# A nanobody interface on NADH dehydrogenase assembly factor 3

The target is NADH dehydrogenase [ubiquinone] 1 alpha subcomplex assembly factor 3 from an alphaproteobacterium, possibly a single domain: MMEIDERDDPRLPLVKGYGPDHFTLAGVRVEGAVLVLPEGWVRLGPLSLDEVGPAHLEALQEADPPIDLLLLGTGARWQEIPSSIARLLKTMDVRAESMASAAAARTFNVLLLEDRRVACLLLPVGDLPSQ

The starting binder is a nanobody: QVQLQESGGGLVQAGGSLRLSCTYSGQGAGIQPVGWFRQAPGKERETVATIEAFDGATQYADAVKGRFTISRDNAKDTVYLEMNSLKPEDTAVYYCASGLIITPDGRFDNWGQGTQVTVSS

Modelled complex:
Amino acid sequence: MMEIDERDDPRLPLVKGYGPDHFTLAGVRVEGAVLVLPEGWVRLGPLSLDEVGPAHLEALQEADPPIDLLLLGTGARWQEIPSSIARLLKTMDVRAESMASAAAARTFNVLLLEDRRVACLLLPVGDLPSQ
Amino acid sequence: QVQLQESGGGLVQAGGSLRLSCTYSGQGAGIQPVGWFRQAPGKERETVATIEAFDGATQYADAVKGRFTISRDNAKDTVYLEMNSLKPEDTAVYYCASGLIITPDGRFDNWGQGTQVTVSS
Repeated sequence: MMEIDERDDPRLPLVKGYGPDHFTLAGVRVEGAVLVLPEGWVRLGPLSLDEVGPAHLEALQEADPPIDLLLLGTGARWQEIPSSIARLLKTMDVRAESMASAAAARTFNVLLLEDRRVACLLLPVGDLPSQ
Repeated sequence: QVQLQESGGGLVQAGGSLRLSCTYSGQGAGIQPVGWFRQAPGKERETVATIEAFDGATQYADAVKGRFTISRDNAKDTVYLEMNSLKPEDTAVYYCASGLIITPDGRFDNWGQGTQVTVSS
């Protein structure tokens, strides 16, 4: 288990840590992929980057006040945002930046503590395809 | 907005069975986690069972484990609670609830009106 942030606010869904197959959000272990918004999170379950589709992003589309930035945590290593996801986020007027999941979680926490309307979609770090 | 409607409640003798249904409608309803909750007179509402949207994972309160089964039929936009070996202490108003976003305090956003289950001895 890797710790991400020592700061604590039990009303905020801060990403506190992670392991190979889970994230710890506000003290709760959440297995699989997760979409985190200022209000809370959506459990996405087992999910690879190429499987992300409109259903997984529905909470972004329905967010009020709107989310204007999605941090896409692509797992253990940085991966480019697939074109299908980029097009979908553009139709929602959501900017996207990809990075490794640990970096996305840390960046999300910083922006959330600054009261920004940011979200992150985090893929587990042990969810890499075969060689 | 998501709307939820419970049905299937009623009066049943101890040891009997009931199947509760929670039919949901509205945009995004089929991808939301759903929970069954119950509230007996003079008691706080408690979680009975939950089913996740994307991986179908289920969880049960200890008091109902082995007796109750939660399931989802996406084709019918319905979540079921199969209740077997019913006991008088299962008497309560049963609610279904859903929410796309899980808040840090665990609240769901959408609630049905409830259906009464009464188990006689």

The site joins a target strand, Gly40 to Gly45, with a helix bearing Ala55, His56, Glu58, Ala59 and Glu62. Ala26, Leu37, Glu39 and Pro46 lie nearby. Numbering is sequential along each chain, without an antibody numbering scheme.

All structures and binding outcomes here are computed from modeled complexes, not measured. Each design mutates the best sequence so far, called the parent sequence, and is compared with it.

## The three binding loops

The first design, p.Gly28Arg/p.Phe54Leu/p.Leu100Ile, alters one residue in each CDR loop. The starting binder has no reliable placement on the target, so the old contacts are unknown. In this model, the mutations appear to leave the binder worse at binding. It remains unplaced, leaving no contacts to explain the decline.

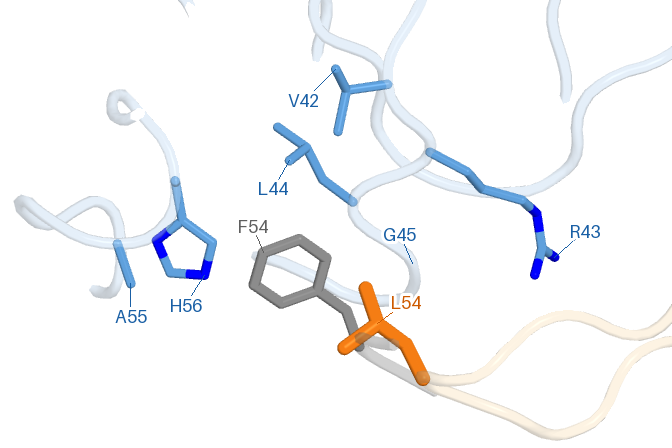
Binder p.Phe54Leu near target Val42, Leu44, Ala55 and His56, with the old side chain gray, the new one orange and target residues blue. Here and below, any dashes link polar atoms that lie close in one sampled model; the description keeps to bonds found in a majority of the models.

Design p.Glu52Asn/p.Leu100Arg/p.Ile101Leu starts from the same unplaced parent. With these mutations included, the binder is predicted to outbind it. A defined complex emerges: binder Asn52 hydrogen-bonds to the backbone of target Arg43, Arg100 forms a salt bridge with target Glu62, and Leu101 lies against target Glu39, Gly40 and Trp41. Added positive charge plausibly suits the acidic helix, although the three contributions cannot be separated. This becomes the parent sequence.

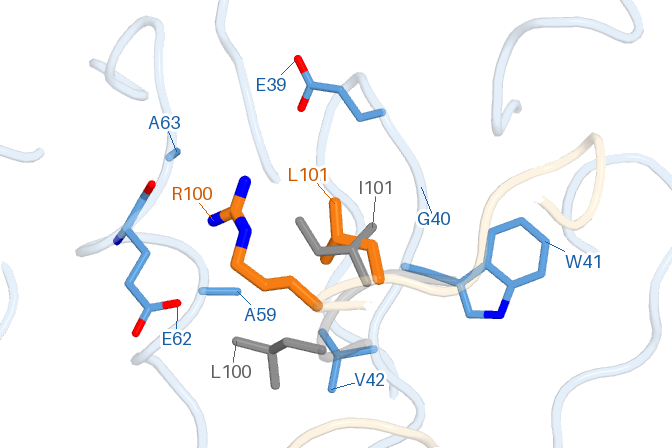
Binder p.Leu100Arg and p.Ile101Leu with target Glu39, Gly40, Trp41 and Glu62.

## CDR2 and the strand's far end

Mutation p.Asp55Glu lengthens a binder side chain that pairs with target Arg43 and rests against Gly45 and Pro46. Predicted affinity is much lower than the parent's, and the binder loses its placement. Since the charge is unchanged, the extra methylene probably spoils a fit that depends on aspartate's short reach.

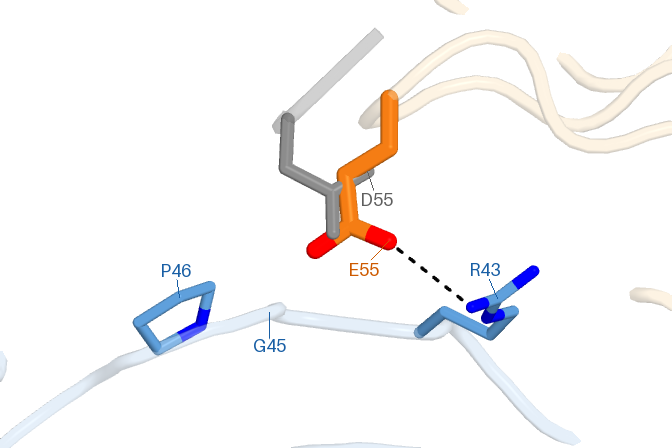
Binder p.Asp55Glu with target Arg43, Gly45 and Pro46.

In p.Ile31Lys/p.Phe54Tyr/p.Arg100Tyr, the outgoing Ile31 touches target Glu58, Phe54 nestles among target Val42, Leu44, Ala55 and His56, and Arg100 pairs with target Glu62. The design behaves as a severely compromised binder in the model, with no dependable complex. A hydroxyl in the largely nonpolar pocket could be costly, as could losing the salt bridge.

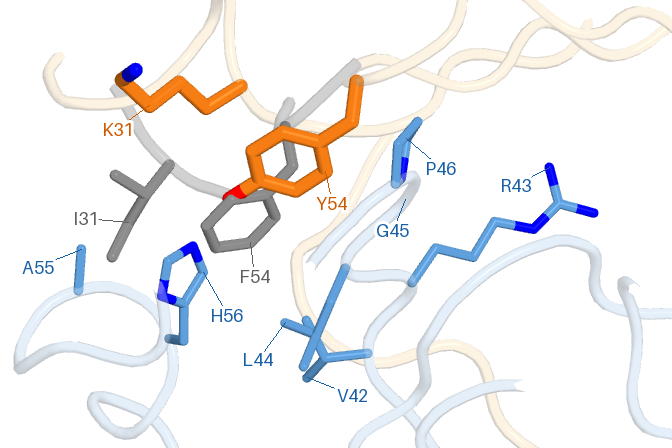
Binder p.Phe54Tyr and p.Ile31Lys with target Val42, Leu44, Ala55 and His56.

## CDR3 beside Trp41

Design p.Leu101Val/p.Ile102Pro/p.Thr103Ser changes three consecutive binder residues. Leu101 covers target Glu39 to Trp41, Thr103 grazes that stretch, and Ile102 lies on Trp41, sharing a backbone hydrogen bond with it. The mutations push predicted binding sharply downward, and no clear pose survives. Proline lacks an amide hydrogen and restricts the backbone, so it may disrupt the pairing, while valine offers less packing surface than leucine.

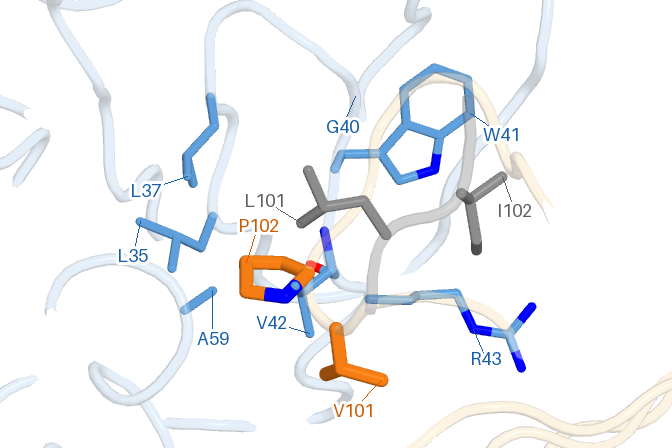
Binder p.Leu101Val and p.Ile102Pro, overlaid on the parent's pose, with target Leu37, Gly40 and Trp41.

Design p.Asn52Lys/p.Arg100His/p.Leu101Ile replaces the binder residues contacting target Arg43, Glu62 and Glu39 to Trp41, respectively. In this model, it appears far worse at binding and has no settled position. Lysine may be repelled by Arg43, and the shorter, mostly neutral histidine is unlikely to reproduce arginine's salt bridge.

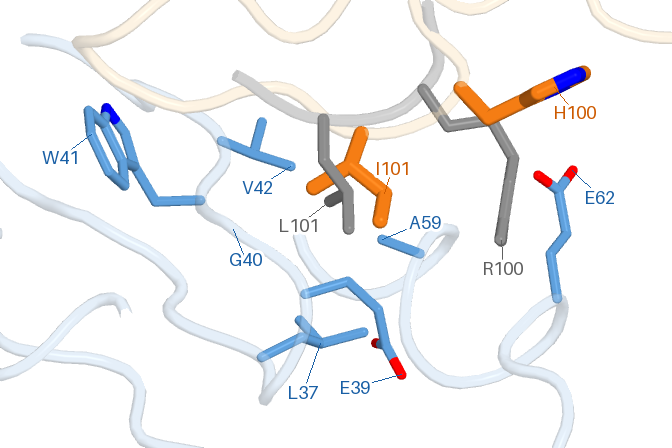
Binder p.Leu101Ile and p.Arg100His, overlaid on the parent's pose, with target Glu39, Gly40, Trp41 and Glu62.

In p.Ile31Arg/p.Ile102His, one outgoing isoleucine touches target Glu58 and the other pairs with target Trp41. With both mutations, the binder is expected to outbind the parent by a wide margin. Arg31 forms a salt bridge with Glu58, while His102 keeps the Trp41 contacts and also reaches target Arg43. Charge complementarity is a plausible cause, though this design alone cannot assign credit. It becomes the parent sequence.

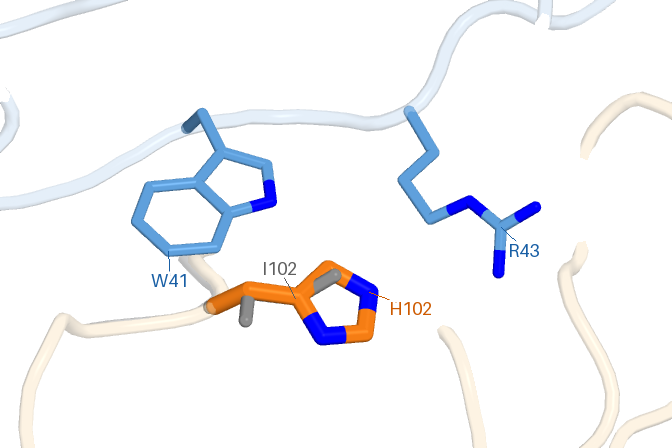
Binder p.Ile102His with target Trp41 and Arg43.

## Between strand and helix

Design p.Asn52Leu/p.Leu101Phe replaces the binder's hydrogen-bond partner for the target Arg43 backbone and the leucine covering target Glu39 to Trp41. Computed affinity is far lower, and the pose becomes uncertain. Leucine's side chain cannot hydrogen-bond, and phenylalanine may be too bulky beside the strand.

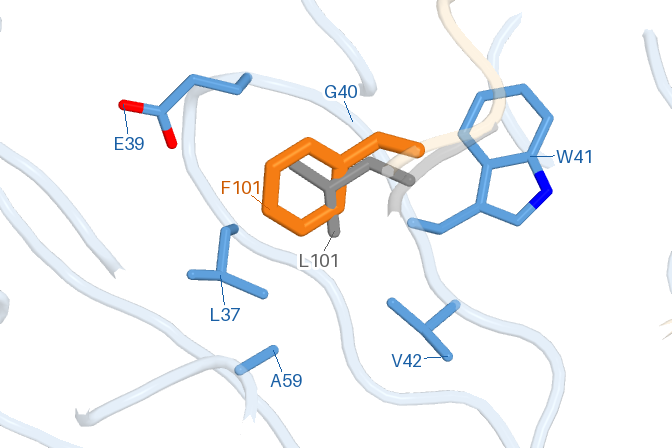
Binder p.Leu101Phe with target Leu37, Glu39, Gly40 and Trp41.

Design p.Asn52Asp/p.Arg100Leu alters the same asparagine and Arg100, which now bridges target Glu58 and Glu62 and touches Ala59. It behaves as a compromised binder in the model. Asp52 gains a salt bridge with target Arg43 but lacks the backbone hydrogen bond, and Leu100 merely rests against Ala59 and Glu62. The new ion pair apparently fails to repay the polar contacts lost.

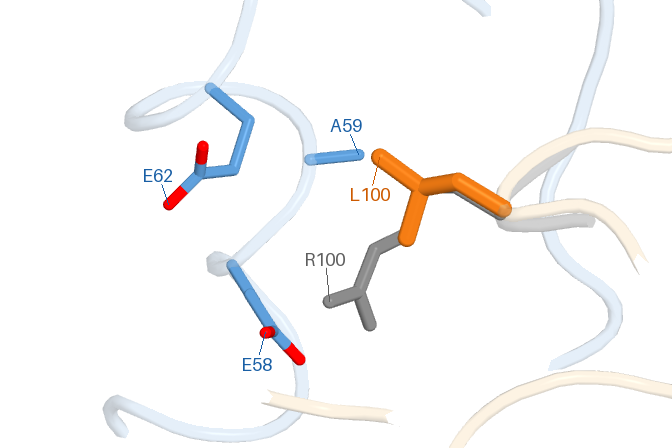
Binder p.Arg100Leu with target Glu58, Ala59 and Glu62.

Design p.Arg100Tyr/p.Leu101Ile/p.Thr103Lys replaces that bridging arginine and two binder residues beside target Glu39 to Trp41. Together they push predicted binding downward. Tyr100 hydrogen-bonds to target Glu58 and touches Val42 and Ala59, Ile101 reaches only Gly40, and Lys103 remains peripheral. Binder Pro104 also leaves target Ala26. Lost salt bridges and thinner packing probably both matter.

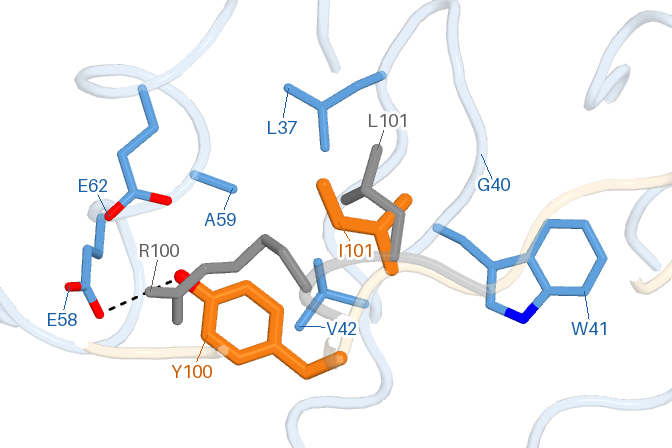
Binder p.Arg100Tyr and p.Leu101Ile with target Gly40, Val42, Glu58 and Ala59.

## Around Trp41, Arg43 and Glu58

Mutation p.His102Ile reverts the binder residue that contacts target Trp41 and Arg43. In this model, it appears to leave the binder better at binding. Ile102 keeps the backbone bond and packing with Trp41, while binder Asp55 leaves target Pro46 and regains its Arg43 salt bridge. Histidine may have interfered with that pair. The reversion also isolates Arg31 as the source of the earlier large gain, and it becomes the parent sequence.

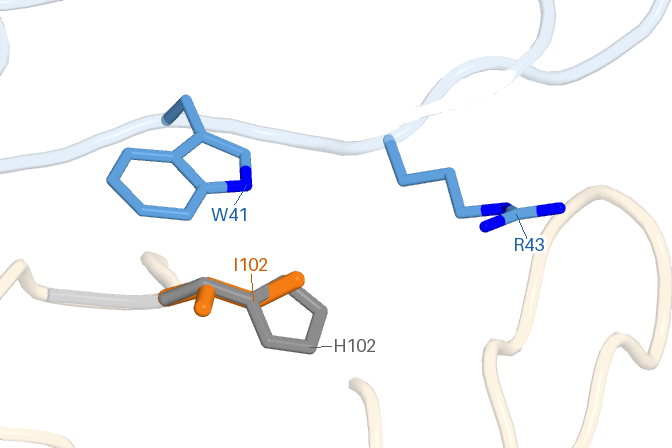
Binder p.His102Ile with target Trp41 and Arg43.

Design p.Arg31Ile/p.Ile102Val replaces the binder's Arg31, paired with target Glu58, and shortens the side chain on target Trp41. With these mutations, the binder is predicted to underperform the parent greatly. Ile31 makes no lasting contact and binder Arg100 slips off target Ala59, whereas Val102 retains both Trp41 interactions. The missing salt bridge is the likelier cause.

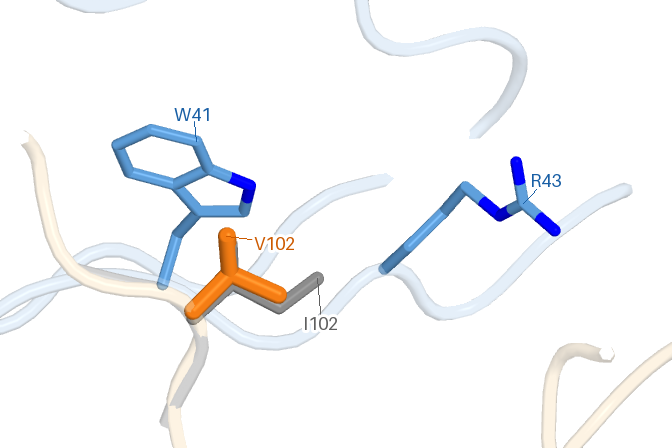
Binder p.Ile102Val with target Trp41 and Arg43.

In p.Phe54Ser/p.Gln59Ala/p.Thr103Ser, the outgoing Phe54 fills the pocket by target Val42 and Leu44, Gln59 has no stable contact, and Thr103 only brushes the strand. Predicted affinity is much lower, with no trustworthy pose. Emptying the pocket is the likeliest explanation, though that mutation is not tested alone.

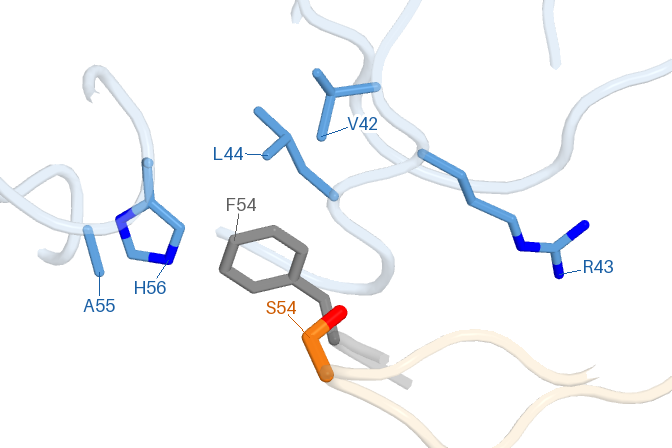
Binder p.Phe54Ser, overlaid on the parent's pose, with target Val42, Leu44, Ala55 and His56.

Design p.Asn52His/p.Asp55Pro/p.Arg100Asp replaces two binder partners of target Arg43 and the arginine bridging target Glu58 and Glu62. It behaves as a badly compromised binder in the model and cannot be reliably placed. Proline cannot form Asp55's salt bridge, and Asp100 probably repels the glutamates.

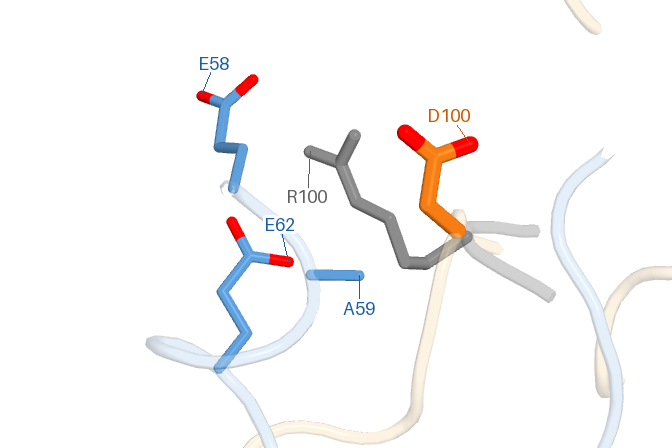
Binder p.Arg100Asp with target Glu58, Ala59 and Glu62.

## Loop supports and the interface rim

Design p.Val34Met/p.Ala53Pro/p.Gly99Val changes three binder residues without steady target contacts. The mutations push predicted binding upward. The new residues also stay clear of the target, but other binder contacts shift. Arg31 reaches target Ala55, Arg100 trades packing on Ala59 for a hydrogen bond to its backbone, Leu101 exchanges Trp41 for Leu37, and Pro104 leaves Arg11. The mutations may act indirectly by shaping or stiffening the loops. This becomes the parent sequence.

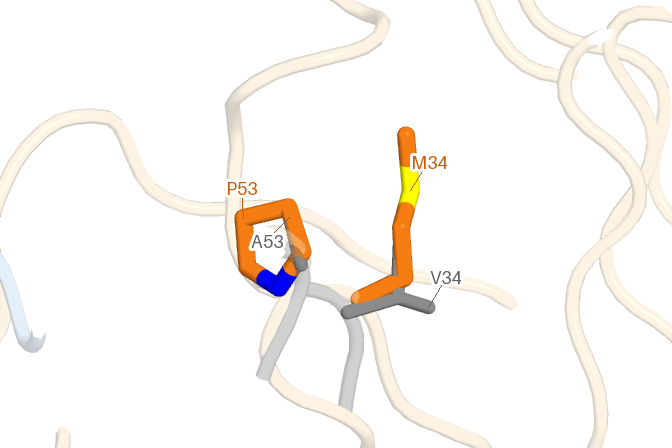
Binder p.Val34Met and p.Ala53Pro, with no target residue near enough to draw.

In p.Arg31Tyr/p.Pro104Ala, the outgoing Arg31 touches target Ala55 and pairs with Glu58, while Pro104 rests on target Ala26 and Trp41. In this model, the binder appears about equally good at binding. Tyr31 spreads across target Val42, Glu58, Ala59 and Glu62, hydrogen-bonding to Glu62, which binder Gln27 now also touches. Ala104 makes only glancing contact. The broader packing may offset the losses, and the parent is retained.

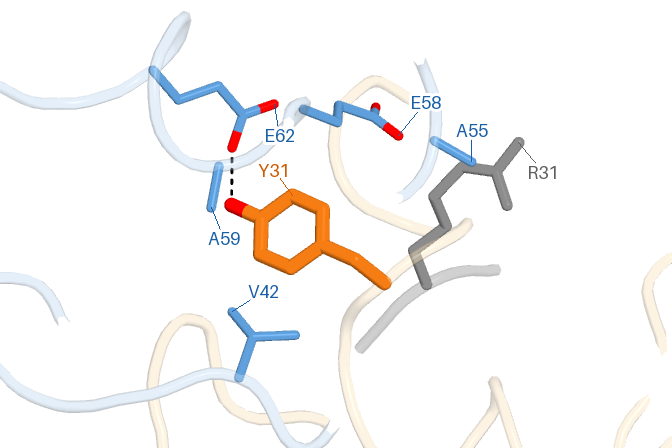
Binder p.Arg31Tyr with target Val42, Glu58, Ala59 and Glu62.

## The complete interface

The best design carries p.Ile31Arg/p.Val34Met/p.Glu52Asn/p.Ala53Pro/p.Gly99Val/p.Leu100Arg/p.Ile101Leu. It has a confidently modeled interface and far better predicted binding than the start.

Its sequence is: QVQLQESGGGLVQAGGSLRLSCTYSGQGAGRQPMGWFRQAPGKERETVATINPFDGATQYADAVKGRFTISRDNAKDTVYLEMNSLKPEDTAVYYCASVRLITPDGRFDNWGQGTQVTVSS

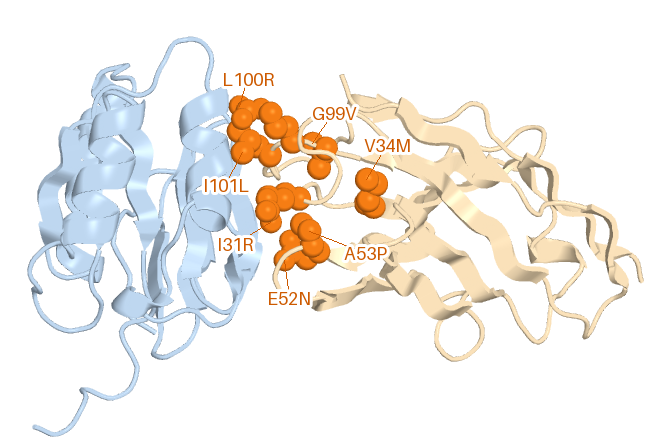
The final complex, with the target pale blue, the binder pale orange and side chains differing from the start as orange spheres.

Along the target's acidic helix, the predictions favor arginine at binder positions 31 and 100. Arg31 pairs with Glu58, although tyrosine serves comparably alongside Ala104. Arg100 bridges the glutamates in earlier parents and bonds to the Ala59 backbone in the final model.

Along the strand, they favor Asn52 for the Arg43 backbone, the short acid Asp55 for its charge, and Phe54 for the pocket beside Val42 and Leu44. In CDR3, Leu101 covers Leu37, Glu39 and Gly40, Ile102 supplies packing and a backbone bond to Trp41, and Pro104 rests on Ala26 and Trp41. Met34, Pro53 and Val99 help as a group, apparently from behind the interface.

The predictions disfavor glutamate at 55 and histidine relative to isoleucine at 102, each tested alone. Proline at 102 and replacements of Asn52, Phe54, Arg100 or Leu101 also look best avoided, though that evidence comes only from combined mutations.